Client: The target is a bacterial acetyltransferase: MQLKNPVMKKTEKQKMLAGELYLADDPELVEDSKRASRLLGTYNSTTIEQQEQRQEILRELFGKIGKKATIVPPFHCDYGDNIYAGNKLYINYGCVILDCNIVHIGDNVLCGPCVQIYTAYHPTEPEIRLTGQELASPIKIGDNVWIGGNVVICPGVTIGNNTTIGAGSVVTKDIPENAIAAGNPCRIIRHLS

The starting design is a 63-residue minibinder: MKKETLRVIVLKNKKTGEQVRFAGFFEEDDEDSEDLKDFLDEVKDFLEDNPDYEVDFVVRLGR

The two are predicted to dock like this:
């Protein structure tokens, strides 16, 4: 298979996924976000008895989602199709994933309520921020990770396999596998033996 | 931690414009990895099964 590269004119979606400055009000991106919004509106109106409908919506919304997923409404994301999750994902109520870049989640991940996963950010330079341009850096969460409630995961972070993130933490940097970490900013408390 | 590269391959249906994307993180400069081979094989299999699709663009983003 031969991949196309380079492209003479990049679309805003291409820039967004490439981690380059992009405009979120681009018509293509707006239509992508409307798709996710419609699916989420239906999802968040379901009851506990509507498990089959919940699974159908998640498979349509996510770029990839494995078997036995449980996502307790309400749930919100920007696009959905940039989220790639493995088997046995559990997400408690009130979680938000700003998937302006890829969010890759492994198997057996547990998220407490109100976990916030942010790939998107604005430039810190005010002149650039005033243009309306944004940036997005991908996030990777390994297998068997437990993320406590009210955790914020910042753009570009990787959380290694088997790691626990204590409730209320703000994760600004990569956390290695087999760790217990907490705080704002999140720091390693100890390593699993 | 070992450095990884995000790879995204976006495919587009030539007739409808519908997009499908494949994404994964792979060790930097490990072109022989079984995970990367499986990822590329998945894309190849999709293209063989869906002849109206073609590669639209690709992304490689280092971490």
């Amino acid at each position: 298979m031969q991949l196309k590269n380079p492209v003479m004119k990049k679309t805003e979606k291409q820039k967004m996924l490439a981690g380059e400055l992009y405009l979120a009000d681009d018509p293509e991106l707006v239509e992508d976000s409307k798709r996710a919004s419609r699916l989420l509106g239906t999802y968040n109106s379901t009851t506990i008895e509507q498990q089959e409908q919940r699974q159908e919506i998640l498979r349509e919304l996510f770029g990839k989602i494995g078997k036995k997923a449980t996502i307790v409404p309400p749930f919100h994301c920007d696009y959905g199709d940039n989220i790639y999750a493995g088997n046995k994902l559990y997400i408690n109520y009130g979680c938000v994933i700003l998937d302006c870049n890829i969010v890759h989640i492994g198997d057996n991940v547990l998220c407490g309520p109100c976990v916030q996963i942010y790939t998107a950010y604005h430039p810190t330079e005010p002149e650039i921020r005033l243009t309306g341009q944004e940036l997005a850096s991908p996030i990777k969460i390994g297998d068997n990770v437990w993320i406590g409630g009210n955790v914020v995961i910042c753009p570009g972070v990787t959380i290694g396999n088997n790691t626990t993130i204590g409730a209320g933490s703000v994760v600004t940097k990569d956390i290695p596998e087999n760790a217990i970490a907490a705080g704002n900013p999140c720091r390693i408390i100890r390593h699993l033996s | 931690m070992k450095k990884e590269t995000l790879r995204v391959i976006v495919l587009k249906n030539k007739k409808t414009g519908e997009q499908v994307r494949f994404a994964g993180f792979f060790e930097e400069d490990d072109e022989d990895s079984e995970d990367l081979k499986d990822f590329l094989d998945e894309v190849k299999d999709f293209l063989e099964d869906n002849p109206d699709y073609e590669v639209d663009f690709v992304v490689r983003l280092g971490r």

How do they meet?

Consultant: Every structure and binding outcome here is computed, not measured. The binder's three strands cover a patch that includes target L17, A18, Y84, I102 and P138, bordered by the target's polar K13, D81, N82 and K140. Each mutant carries substitutions in the binder and is compared with the working design, the best so far.

Client: Binder R21 forms a salt bridge with target D81, hydrogen-bonds to N82 and Y84, and lies near the like-charged K13. Is R21Q favourable or unfavourable?

Consultant: Strongly unfavourable in the prediction, with no reliable placement of the binder. Losing the salt bridge may be more than this design can bear.

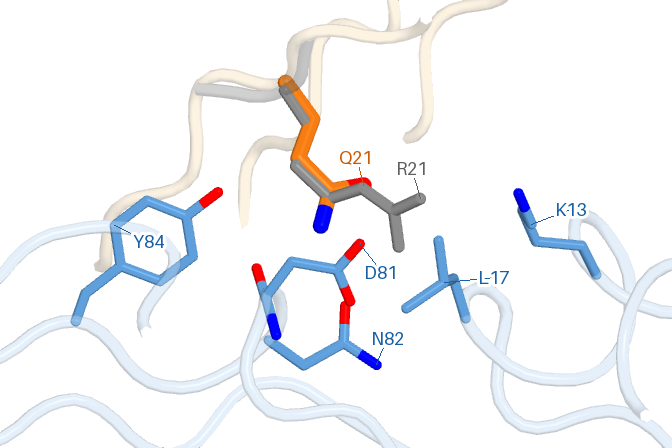
R21Q is overlaid on the earlier pose, with the old side chain gray, the new one orange, and target K13, D81, N82 and Y84 blue. The close-ups each come from a single predicted structure, whose polar contacts are dashed; some don't hold up in repeat predictions, and the text doesn't count them.

Client: Binder V58, on strand 3, has no stable target contact. Should V58I bind worse than the working design?

Consultant: No, it is expected to bind about the same. Isoleucine finds no lasting partner either.

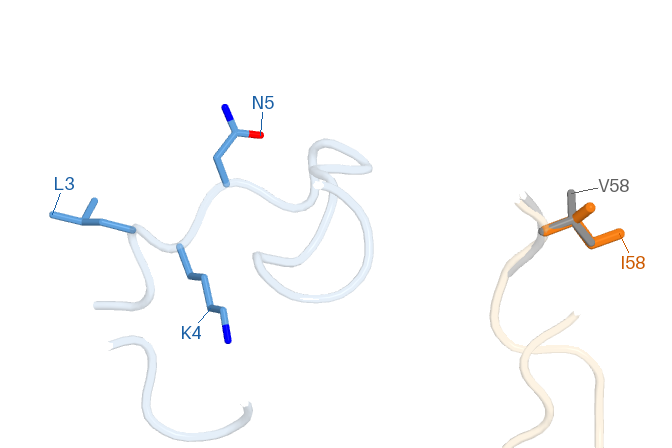
V58I is shown beside target L3, K4 and N5.

Client: On the same strand, L61 rests against target A18 and P138. Tell me if L61I compromises binding.

Consultant: Yes, predicted binding is compromised. Isoleucine keeps target A18 but loses P138, perhaps because branching nearer the backbone fits this spot less well.

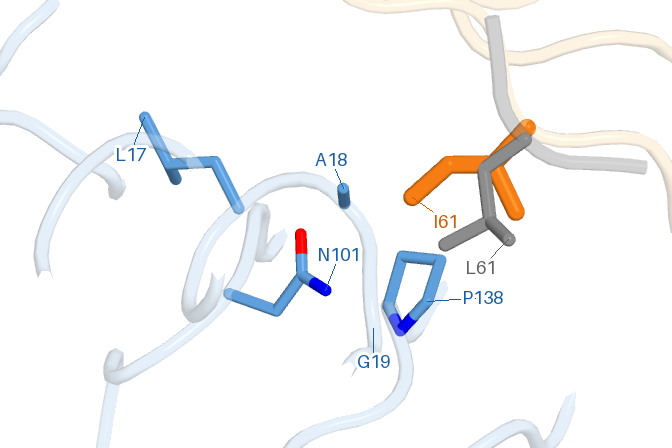
L61I is shown with target L17, A18 and P138.

Client: V8, on binder strand 1, touches target I102. With V8W, would binding get stronger?

Consultant: No, it is predicted to weaken sharply, and no convincing complex emerges. Tryptophan is probably too bulky for the space valine fills.

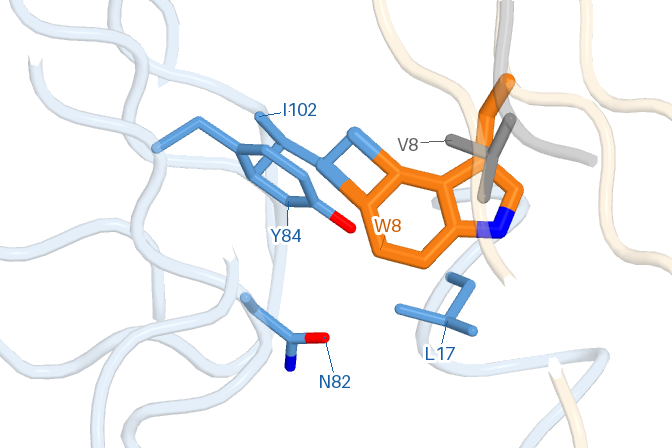
V8W is shown among target L17, N82, Y84 and I102.

Client: Binder E27, on strand 2, has no regular partner on the target. Could E27D weaken the interaction?

Consultant: Unlikely; modelled binding stays similar. Aspartate keeps the charge and likewise leaves the target alone.

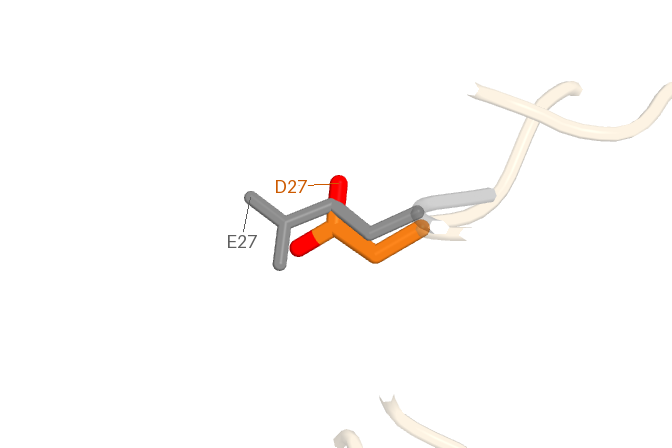
E27D is shown with no target residue close enough to draw.

Client: E4, on binder strand 1, makes a salt bridge with target K140. Estimate whether E4P improves, impairs or maintains binding.

Consultant: It likely maintains predicted binding. Proline leans against target K140 instead. Binder K3 gains links to target G156 and D174, and binder V58 to target N5, while binder R63 loses its hydrogen bond to target V157. These changes may cancel out.

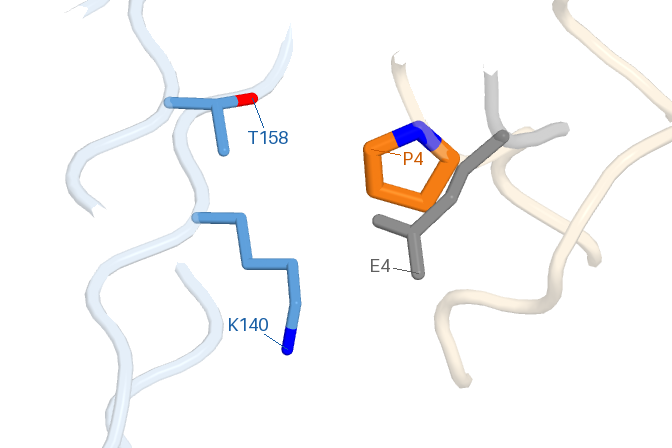
E4P is shown near target K140 and T158.

Client: A23, on binder strand 2, nestles against target Y84 and I102. Is A23E favourable or unfavourable?

Consultant: It is computed to be very unfavourable, leaving the binding position uncertain. A larger, charged side chain probably cannot settle into this snug, hydrophobic spot.

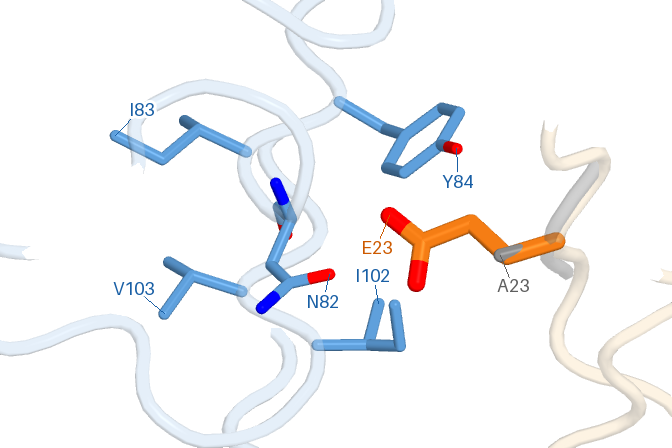
A23E is overlaid on the earlier pose near target N82, Y84 and I102.

Client: D56, on binder strand 3, makes no consistent target contact. Should D56H bind worse?

Consultant: No, it is predicted to bind better, and it replaces the start as the working design. Histidine only grazes target P6, but binder Q19 gains a hydrogen bond to target E28, and binder V58 now meets target K4 and forms a backbone hydrogen bond with N5. The benefit may be indirect, with removal of the negative charge letting strand 3 settle against the target's N-terminal loop.

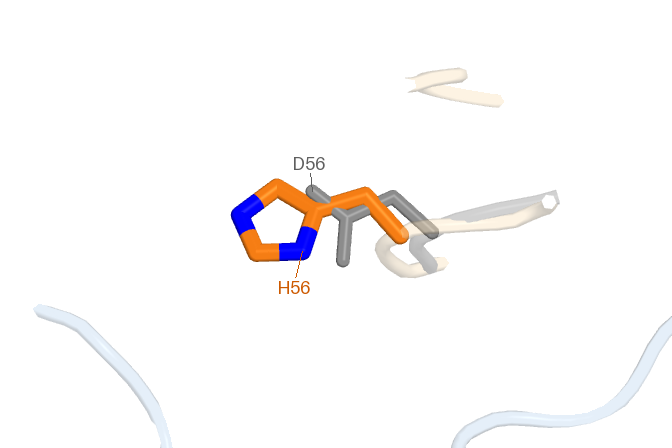
D56H is shown with no target residue near enough to draw.

Client: Binder R21 still engages target D81, N82 and Y84, binder V58 touches target L3, K4 and N5, and binder L61 meets target A18 and P138. Does R21Q/V58I/L61I compromise binding?

Consultant: Yes, modelled binding is weaker. Q21 hydrogen-bonds to target N82, Y84 and the D81 backbone, without the salt bridge. I58 loses hold of the target loop, while I61 keeps both partners. Either loss could matter, but no single substitution can be blamed.

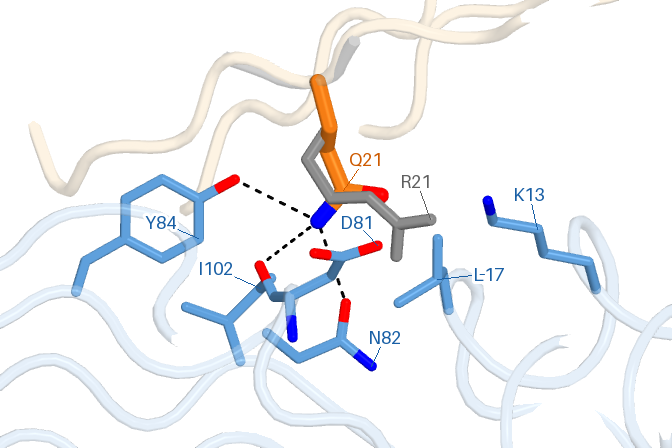
R21Q, from this mutant, is shown with target D81, N82 and Y84.

Client: D49, in the binder's helix, lacks a stable target contact. Would D49E make binding stronger?

Consultant: No, it is expected to stay about the same. The longer acid does not engage the target either.

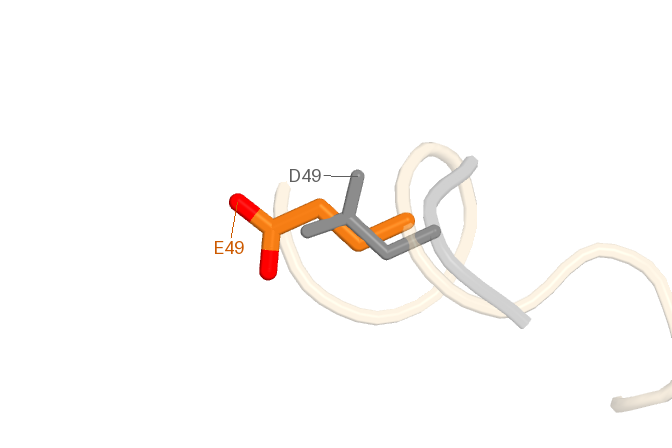
D49E is shown without any target residue in drawing range.

Client: Back at binder R21, with its bonds to target D81, N82 and Y84, could R21M weaken the interaction?

Consultant: Yes, the predicted weakening is large, and no dependable binding arrangement remains. Methionine is long but offers neither charge nor good hydrogen bonding, which this polar patch seems to need.

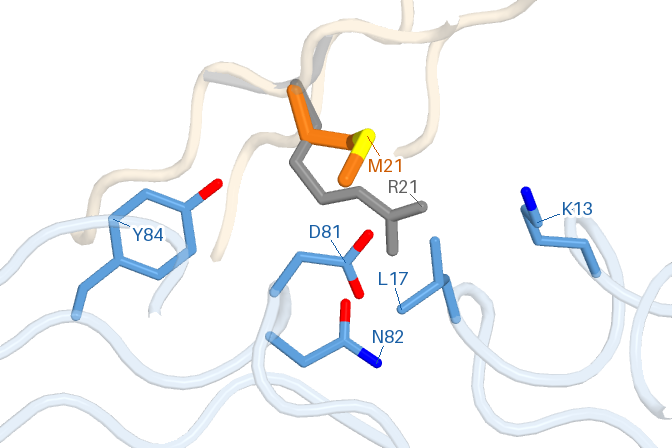
R21M is overlaid on the earlier pose beside target D81, N82 and Y84.

Client: R60, on binder strand 3, has no persistent target partner. Does R60K improve, impair or maintain binding?

Consultant: It likely maintains it, by the prediction. Lysine preserves the charge and also stays unengaged.

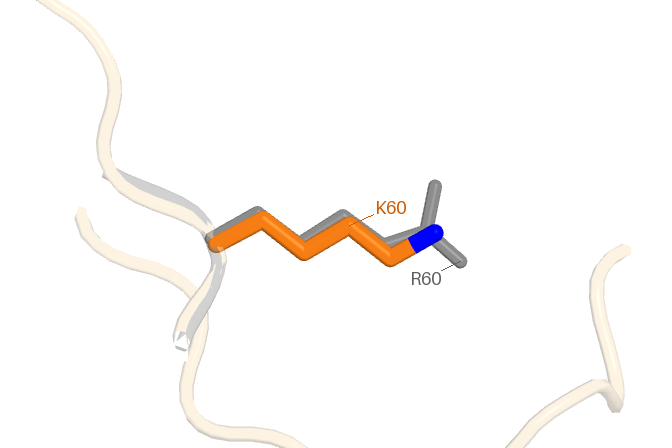
R60K is shown with no target residue close enough to include.

Client: Binder R21 bonds to target D81, N82 and Y84, binder V58 lies along target L3, K4 and N5, and G62, on binder strand 3, has no stable contact. Is R21Q/V58I/G62K favourable or unfavourable?

Consultant: Favourable in the prediction, so it becomes the working design, with H56 retained. Q21 hydrogen-bonds to target N82, Y84 and the D81 backbone, I58 keeps valine's partners, and K62 finds none. Binder V43 gains contact with target L3, while binder M1 loses target D174.

Glutamine may suffice because, unlike methionine, it preserves hydrogen bonding, and it removes a positive charge near target K13. Yet alone it badly hurts the starting design, so context seems to matter. This mutant differs from R21Q/V58I/L61I at both 61 and 62, so neither position earns sole credit.

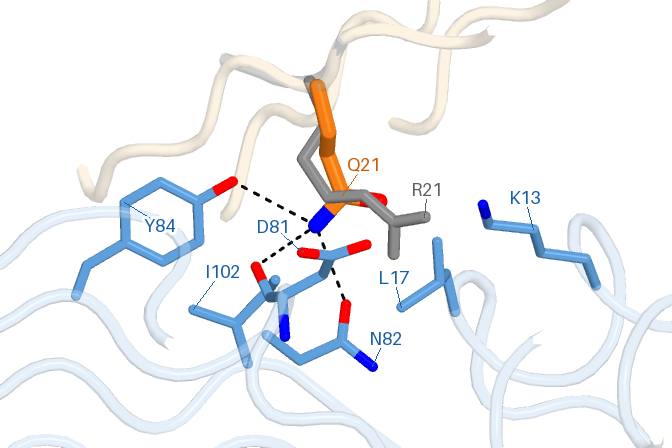
R21Q, from this mutant, is shown with target K13, D81, N82 and Y84.

Client: Binder E28, in a loop, and D35, in the helix, have no lasting target contacts, while binder L61 sits against target A18 and P138. Should E28Q/D35E/L61I bind worse?

Consultant: Yes, it is predicted to bind far worse, with no trustworthy complex to inspect. L61I is a suspect because it hurts alone, but the other substitutions may contribute.

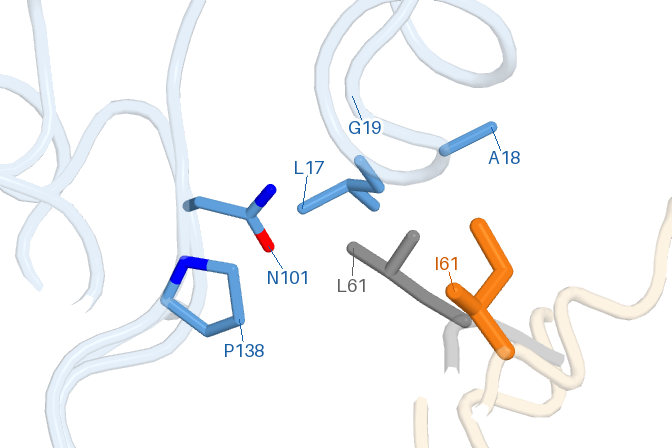
L61I is overlaid on the earlier pose near target L17, A18 and P138.

Client: V43, in the binder's helix, touches target L3. Tell me if V43L compromises binding.

Consultant: Yes, computed binding suffers greatly, and the binder has no clear placement. The longer leucine may crowd target L3 or disturb the binder's own core.

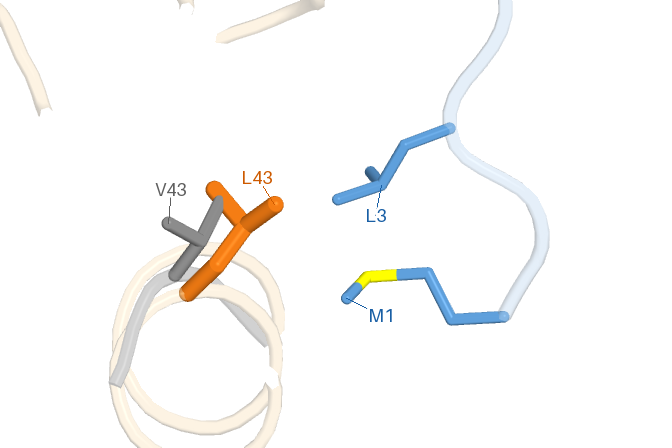
V43L is overlaid on the earlier pose beside target M1 and L3.

Client: Which design comes out best?

Consultant: The one carrying R21Q/D56H/V58I/G62K, which has a confidently modelled interface and is predicted to bind far better than the start: MKKETLRVIVLKNKKTGEQVQFAGFFEEDDEDSEDLKDFLDEVKDFLEDNPDYEVHFIVRLKR

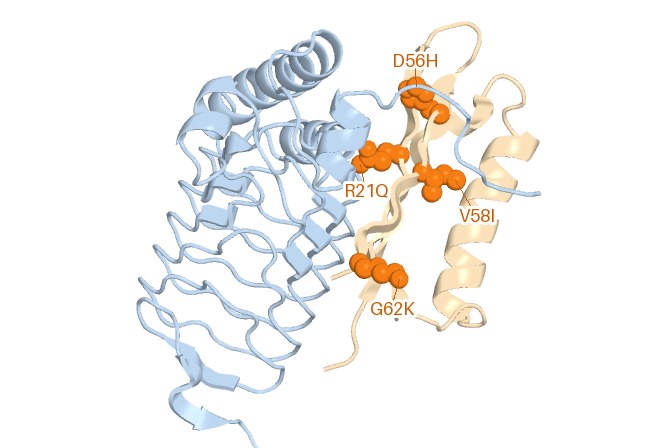
The whole final complex is shown with the target pale blue, the binder pale orange, and the substituted side chains as orange spheres.

Client: So what does this target want from a binder?

Consultant: The predictions favour a closely fitted hydrophobic face: small A23 against target Y84 and I102, compact V8 against target I102, leucine at 61 against target A18 and P138, and valine at 43 against target L3. Binder L6, F25, F57 and V59 extend that face, though no mutant tests them.

At binder 21 they favour a hydrogen-bonding side chain for target D81, N82 and Y84, either arginine or, in a suitable background, glutamine. They also favour histidine over aspartate at binder 56, with valine or isoleucine at 58 lying along the target's N-terminal loop.

Conservative substitutions at binder 27, 49 and 60 look neutral, as does proline at 4. Avoid extra bulk at 8 or 43, a large charged residue at 23, methionine at 21 and isoleucine at 61.